Scientist: An arginine on one of the target's loops faces a run of acidic side chains on the binder's second helix. The target is a bacterial GIY-YIG domain-containing protein, and the design is a 63-residue minibinder.

Target sequence: MHQTFIENLKDQTNNFFSLHWNKDLLGDAPQWSEIHTDFNKSIPNYDKQGVYAFIKGEEVIYIGVGTSRGSGRYKGNGLSARVMKYCRYIEKDTYGPVDERLKEAGAIMTIGFELEHSYIANSLEIYLISKLNPQYNFIKVGM

Starting binder: MDYFLELLKVLFEEYGLQIIDAEFEDDDDFSIMVKDKDGNELYYPQEELDKILDEYEEKQAKQ

Co-folded model of the target and the binder:
């Protein structure tokens, strides 16, 4: 049992918000989702912009950001759009990560922002990568 | 996965179509590729998917 990686993720996110999120102007800051393990279902915050963390066992192995604008009923779905680039149907009824770095991930967590605050999500991603050093954000793997 | 992909999977299965790929092209338009029972691949751009979803929503509203 390992609450430490979740606590560290949340603590660094709260530090970021204490420095850069003006609650009086923007309202309450968003929060990290619970751990999501079923890649055949919608990810938490599927309809938002935001930061995602792929998890293998008790380790955050990759942090990224999804802030594409989208169109129509998919407007603002930056997290879904980005996470789906790592995933495919591996076989009928099995959808999940196939990216070389992420195929061993068993879970994902997300934190979602409304479309007008997507720029804040980009800054949070940079901040968290620098503080948490996820193994696949800093290791270059040749093809 | 996006919620609409989850829903479209169910709807296409009612017609014997299996989703084999789904993506947001150029970070904008959602599209899917499906395979029918004969192995033919069919491409559905966002406009066609939206028509399917609109029809579904109309049926749900009428009960």
């Amino acid at each position: 049992m390992h609450q430490t990686f979740i606590e560290n993720l949340k603590d660094q996110t709260n530090n970021f918000f204490s420095l850069h999120w003006n609650k009086d102007l923007l309202g309450d800051a968003p929060q990290w989702s619970e751990i999501h393990t079923d890649f055949n279902k919608s990810i938490p915050n599927y309809d938002k912009q935001g930061v995602y963390a792929f998890i293998k066992g008790e380790e955050v192995i990759y942090i990224g950001v999804g802030t594409s604008r989208g169109s129509g009923r998919y407007k603002g779905n930056g997290l879904s759009a980005r996470v789906m680039k790592y995933c495919r149907y591996i076989e009928k009824d099995t959808y999940g990560p196939v990216d070389e770095r992420l195929k061993e991930a068993g879970a994902i967590m997300t934190i979602g922002f409304e479309l007008e605050h997507s720029y804040i999500a980009n800054s949070l991603e940079i901040y968290l990568i620098s503080k948490l050093n996820p193994q696949y954000n800093f290791i270059k793997v040749g093809m | 996965m996006d919620y609409f992909l989850e829903l479209l999977k169910v709807l296409f299965e009612e017609y014997g179509l299996q989703i084999i790929d789904a993506e947001f092209e150029d970070d904008d338009d959602f599209s899917i590729m499906v395979k029918d029972k004969d192995g033919n691949e069919l491409y559905y751009p966002q406009e066609e998917l939206d028509k399917i979803l609109d029809e579904y929503e109309e049926k749900q509203a009428k009960q």

Colleague: That arginine is target R73. The structures here are modelled, so every effect on binding is a prediction rather than a measurement. Each variant is made from the best design so far, the reference, and compared with it.

Scientist: What does F4Y do to the binder's affinity?

Colleague: It raises predicted affinity. In the first helix, binder F4 lies against target R73 and Y74. With tyrosine the binder shifts, and the ring meets target Y74, N77, S80, A81 and M84. A ring with a hydroxyl plausibly suits this partly polar patch. F4Y is carried forward.

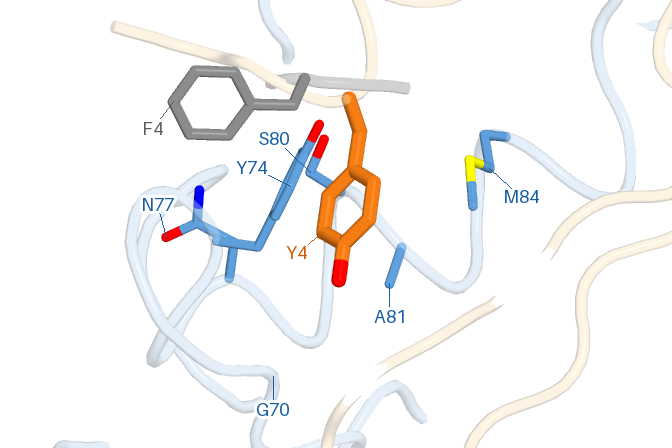
F4Y among target Y74, N77, S80, A81 and M84, with the old side chain gray, the new one orange and target residues blue. Dashes in these pictures mark polar contacts in a single prediction; the text goes by what most predictions agree on, which may be fewer bonds.

Scientist: Is binding preserved in the Y3D+D28Y variant?

Colleague: No, predicted binding falls sharply. Binder Y3 rests on target R73 and Y74, while binder D28, in the second strand, pairs with target R69. The variant cannot be placed reliably, so either loss could be responsible.

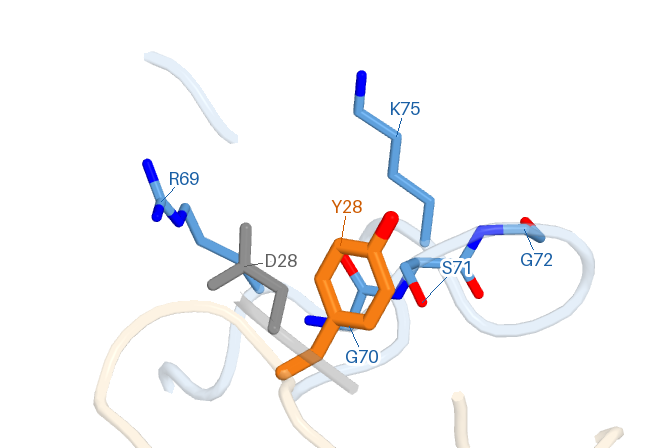
D28Y overlaid on the earlier pose, near target R69, G70 and S71.

Scientist: Would Q46A bind less well than the reference?

Colleague: Yes, far less well in the prediction. Binder Q46, in the second helix, hydrogen-bonds to target S71 and lies against Y74. Alanine keeps no lasting contact, probably because it lacks both the reach and the amide.

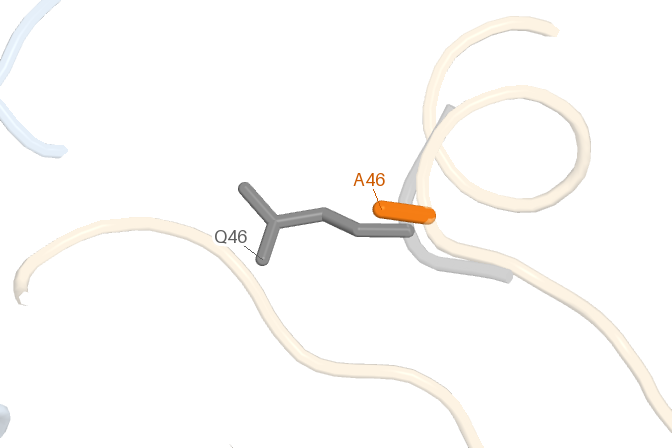
Q46A, with no target residue close enough to be drawn.

Scientist: Following L7I+D29R, how does the binder compare?

Colleague: It is predicted to bind better, and becomes the reference. Binder position 7, in the first helix, only grazes target Y74 either way. In the second strand, R29 gives up aspartate's hydrogen bond to target S71, but binder D28 gains one, and binder D27 engages target S68 and R69. The benefit may come through those neighbours.

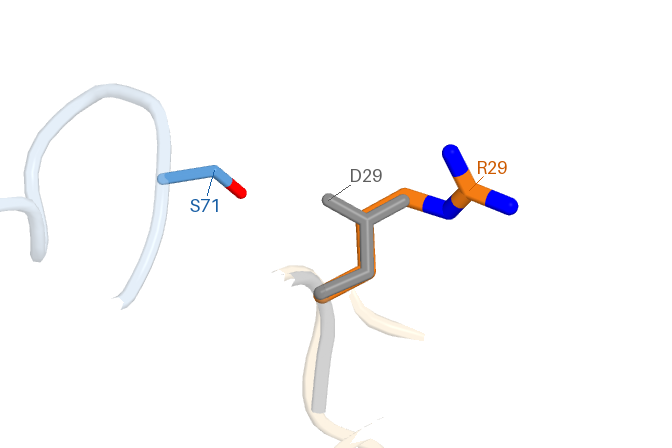
D29R beside target S71.

Scientist: Does I20F+F24Y undermine what the reference does well?

Colleague: Yes, modelled binding weakens. Both sit in the first strand. Binder position 20 loses its backbone hydrogen bond to target R88, while position 24 trades target S68 for Y74 and a backbone bond to K85. The whole binder shifts, and neither edit can be singled out.

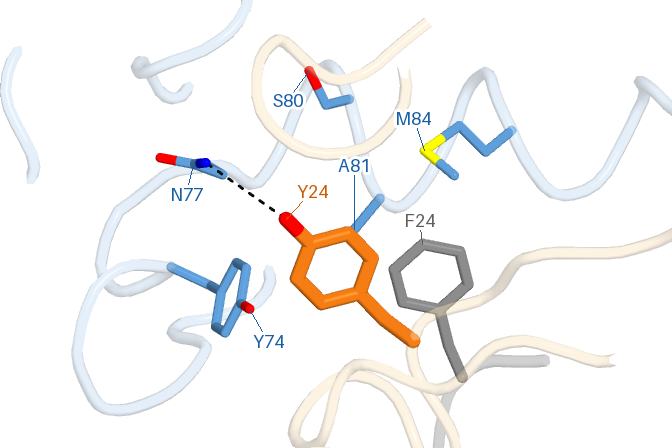
F24Y with target Y74, A81 and M84.

Scientist: What does R29D do to affinity?

Colleague: It lowers predicted affinity, even though the hydrogen bond to target S71 returns. This isolates position 29 and favors arginine, for reasons its direct contacts don't explain.

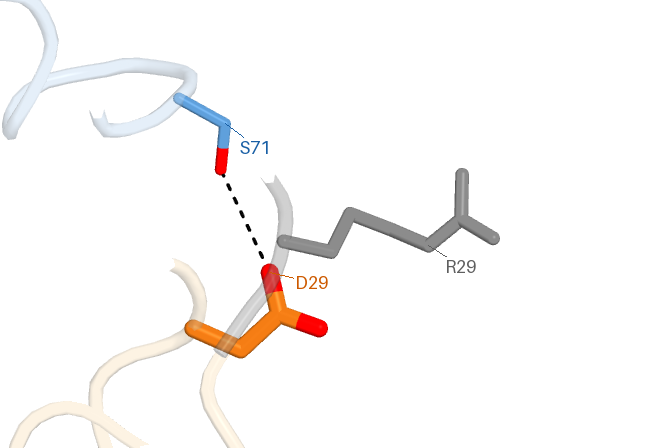
R29D beside target S71.

Scientist: Is binding preserved with F30N+D54E?

Colleague: No, it is predicted to be greatly reduced. Binder F30, in the second strand, presses against target Y74, and binder D54, in the second helix, forms a salt bridge with target R73. Both replacements hardly reach those partners. Lost aromatic packing may matter, and keeping a negative charge does not guarantee keeping a salt bridge.

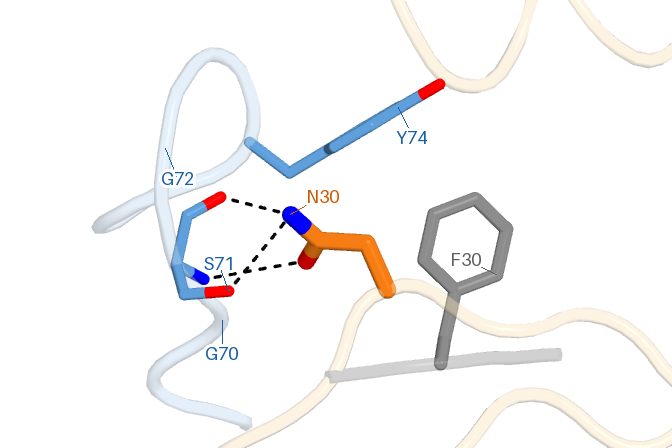
F30N near target G70, S71, G72 and Y74.

Scientist: Would K9V+I19L bind less well?

Colleague: Yes, much less well by prediction. Binder K9 lies along target Y89, which the shorter valine only brushes. In the first strand, binder I19 contacts target R88 and makes a backbone hydrogen bond to it, whereas leucine meets Y89 instead. Either change could loosen the hold on this target strand.

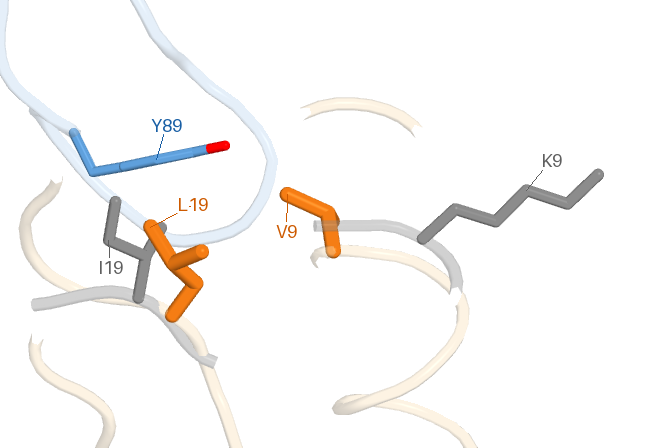
K9V and I19L around target Y89.

Scientist: Following I19F, how does binding compare with the reference?

Colleague: It is predicted to be far worse. No dependable pose emerges to show what replaces isoleucine's contacts with target R88. Perhaps the larger ring fits poorly among its present neighbours.

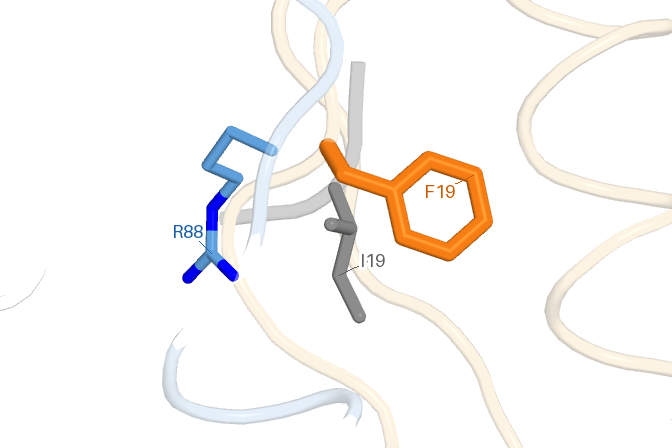
I19F overlaid on the earlier pose, beside target R88.

Scientist: Does F12I+I20E+A22L undermine the reference?

Colleague: Yes, predicted binding suffers badly. Binder F12, in the first helix, covers target Y89 and E91, and isoleucine holds neither. The backbone hydrogen bond to target R88 passes from binder position 20 to 22, which leaves target K85. That suggests the strand slips along the target, though the edits' effects can't be separated.

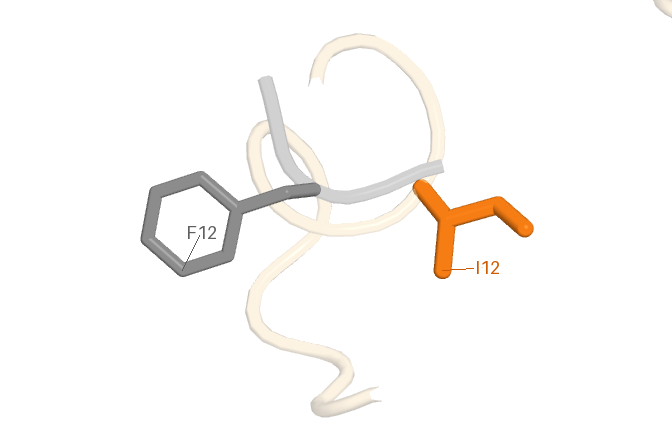
F12I, with no target residue near enough to be drawn.

Scientist: What does Y3K+Y4N+Q18E do to affinity?

Colleague: Nothing meaningful; computed affinity holds steady and the reference stays. Binder position 3 moves from target R73 and Y74 to S42 and Y46, position 4 keeps only target Y74, and position 18 leaves target R88 and Y89 for K92. As the binder shifts, its M1 picks up target N40, K41 and I43, which may offset the losses.

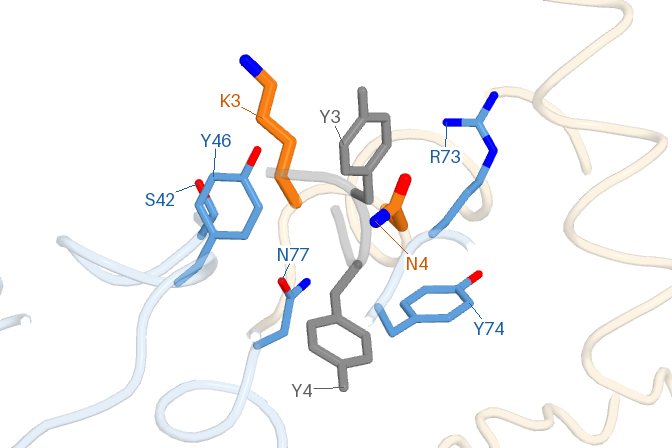
Y3K and Y4N with target S42, Y46, R73, Y74 and N77.

Scientist: Is binding preserved in Y4S+I20W?

Colleague: No, predicted binding is reduced. Serine only skims the patch around target Y74 and M84 that binder Y4 fills, while binder W20 retains the backbone bond to target R88. Lost ring packing is a plausible cause, but tryptophan may contribute.

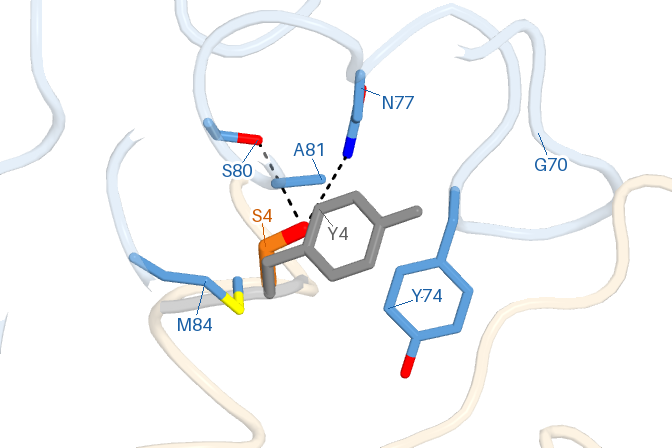
Y4S facing target Y74, N77, S80, A81 and M84.

Scientist: Would I32M bind less well than the reference?

Colleague: Yes, it is expected to. Neither side chain at this second-strand position steadily touches the target here, yet the pose changes and binder D2 loses target S42. The effect may be indirect, through packing within the binder.

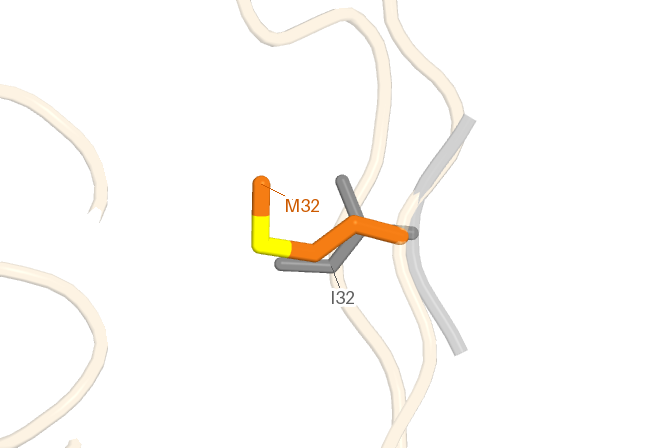
I32M, with no target residue within drawing range.

Scientist: Following F12A, how does the binder compare?

Colleague: It binds worse in the prediction. Alanine still meets target Y89 but loses E91, and binder Q18 lets go of target R88 and Y89. The broad ring probably helps seat this end of the interface.

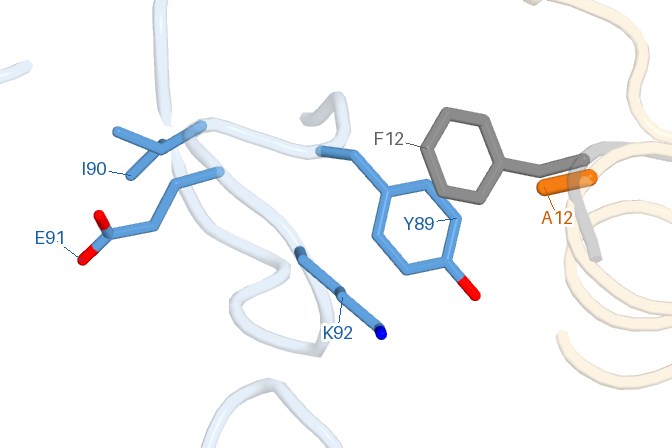
F12A near target Y89, I90, E91 and K92.

Scientist: Does I7L+I19F+I32M undermine what the reference does well?

Colleague: No, it is predicted to build on it, and all three edits are carried forward. Binder L7 just grazes target Y74, as isoleucine does. Binder F19 keeps the contacts with target R88 and adds M84, which binder M32 now reaches too. I19F and I32M each lower predicted binding alone, so these hydrophobic side chains seem to fit as a group, possibly helped by L7.

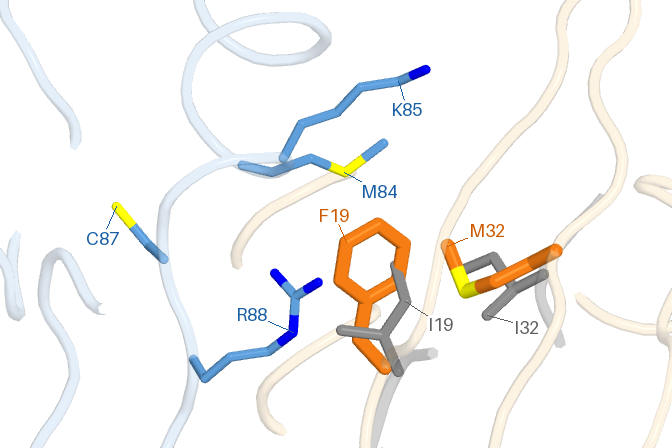
I19F and I32M with target M84, K85, C87 and R88.

Scientist: What does D2V+F12W do to affinity?

Colleague: It lowers predicted affinity steeply. In the binder's opening loop, D2 hydrogen-bonds to target S42 and S80, bonds that valine's side chain cannot make. Binder W12 keeps target Y89 and swaps E91 for K92, while nearby binder K9, E13 and Q18 lose packing. Both lost polarity and added bulk are possible causes.

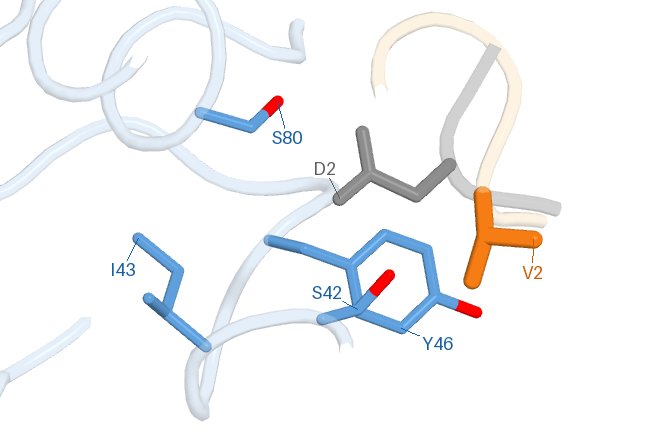
D2V near target S42, I43, Y46 and S80.

Scientist: Is binding preserved with E13A+D21E?

Colleague: No, modelled binding drops greatly. Binder E13 rests against target K92, though close to the like-charged D93, and binder D21 forms a salt bridge with target K85. Any relief of repulsion seems outweighed, but without a trustworthy pose the cause stays open.

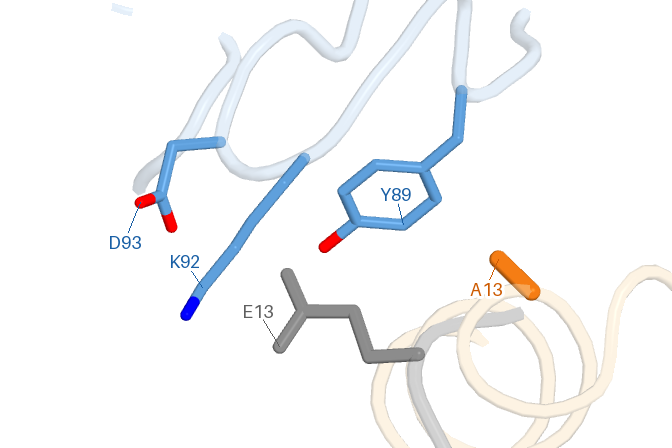
E13A overlaid on the earlier pose, near target Y89, K92 and D93.

Scientist: Would D2N+Y3E+Y4N bind less well?

Colleague: Yes, far less well, as predicted here. The edits remove the binder's charge beside target S42 and S80, and both of the helix's opening rings against target Y74. The variant's placement is uncertain, but this may strip too much from one end at once.

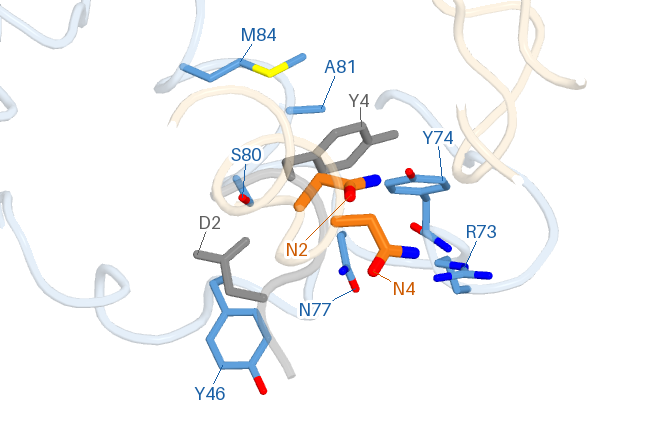
D2N and Y4N overlaid on the earlier pose, with target Y46, Y74, S80 and M84.

Scientist: Following D2N+Y4P+Q18E, how does binding compare?

Colleague: It is computed to be far worse, with no reliable pose. Proline removes the ring against target Y74 and M84 and may disturb the helix. Binder D2's bonds to the target serines and binder Q18's hold on target R88 and Y89 are also at stake.

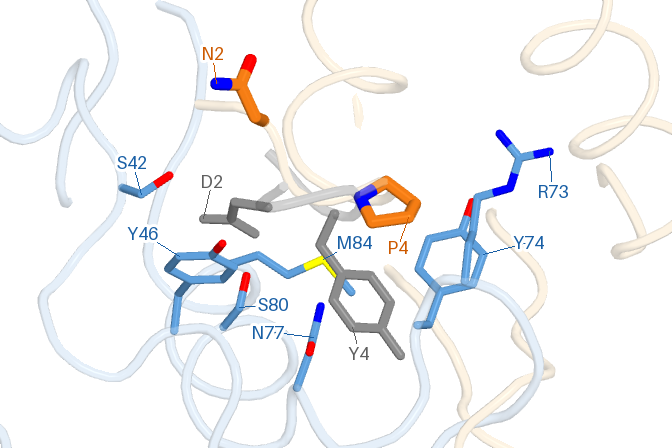
D2N and Y4P overlaid on the earlier pose, with target S42, Y74, S80 and M84.

Scientist: Which design is best overall?

Colleague: The one carrying F4Y+I19F+D29R+I32M, with position 7 back at leucine. Its interface is modelled with confidence, and it is predicted to bind far better than the start.

Final binder: MDYYLELLKVLFEEYGLQFIDAEFEDDDRFSMMVKDKDGNELYYPQEELDKILDEYEEKQAKQ

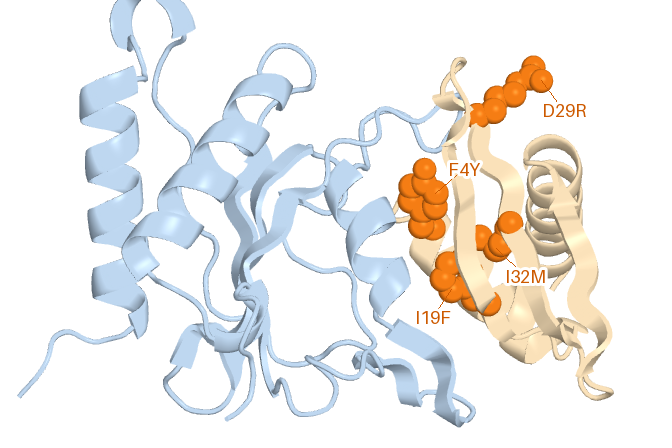
The final complex, with the target pale blue, the binder pale orange and side chains that differ from the start as orange spheres.

Scientist: So what does this target want from a binder?

Colleague: The predictions favor aromatic and hydrophobic cover over target Y74 and M84. On the binder, that means tyrosine at 4, phenylalanine at 30, and F19 with M32, introduced together alongside L7. They also favor binder F12 against target Y89, and a first strand whose backbone hydrogen-bonds to target K85 and R88.

Around that core, they favor binder Q46 reaching target S71, and arginine over aspartate at binder position 29. The best design also keeps binder D2 by the target serines, and acidic side chains facing target R69, R73 and K85, although support for those comes only from contacts and combined edits.

They argue against trimming binder Q46 or F12 to alanine, changing positions 2 and 4 together, or introducing F19 or M32 alone.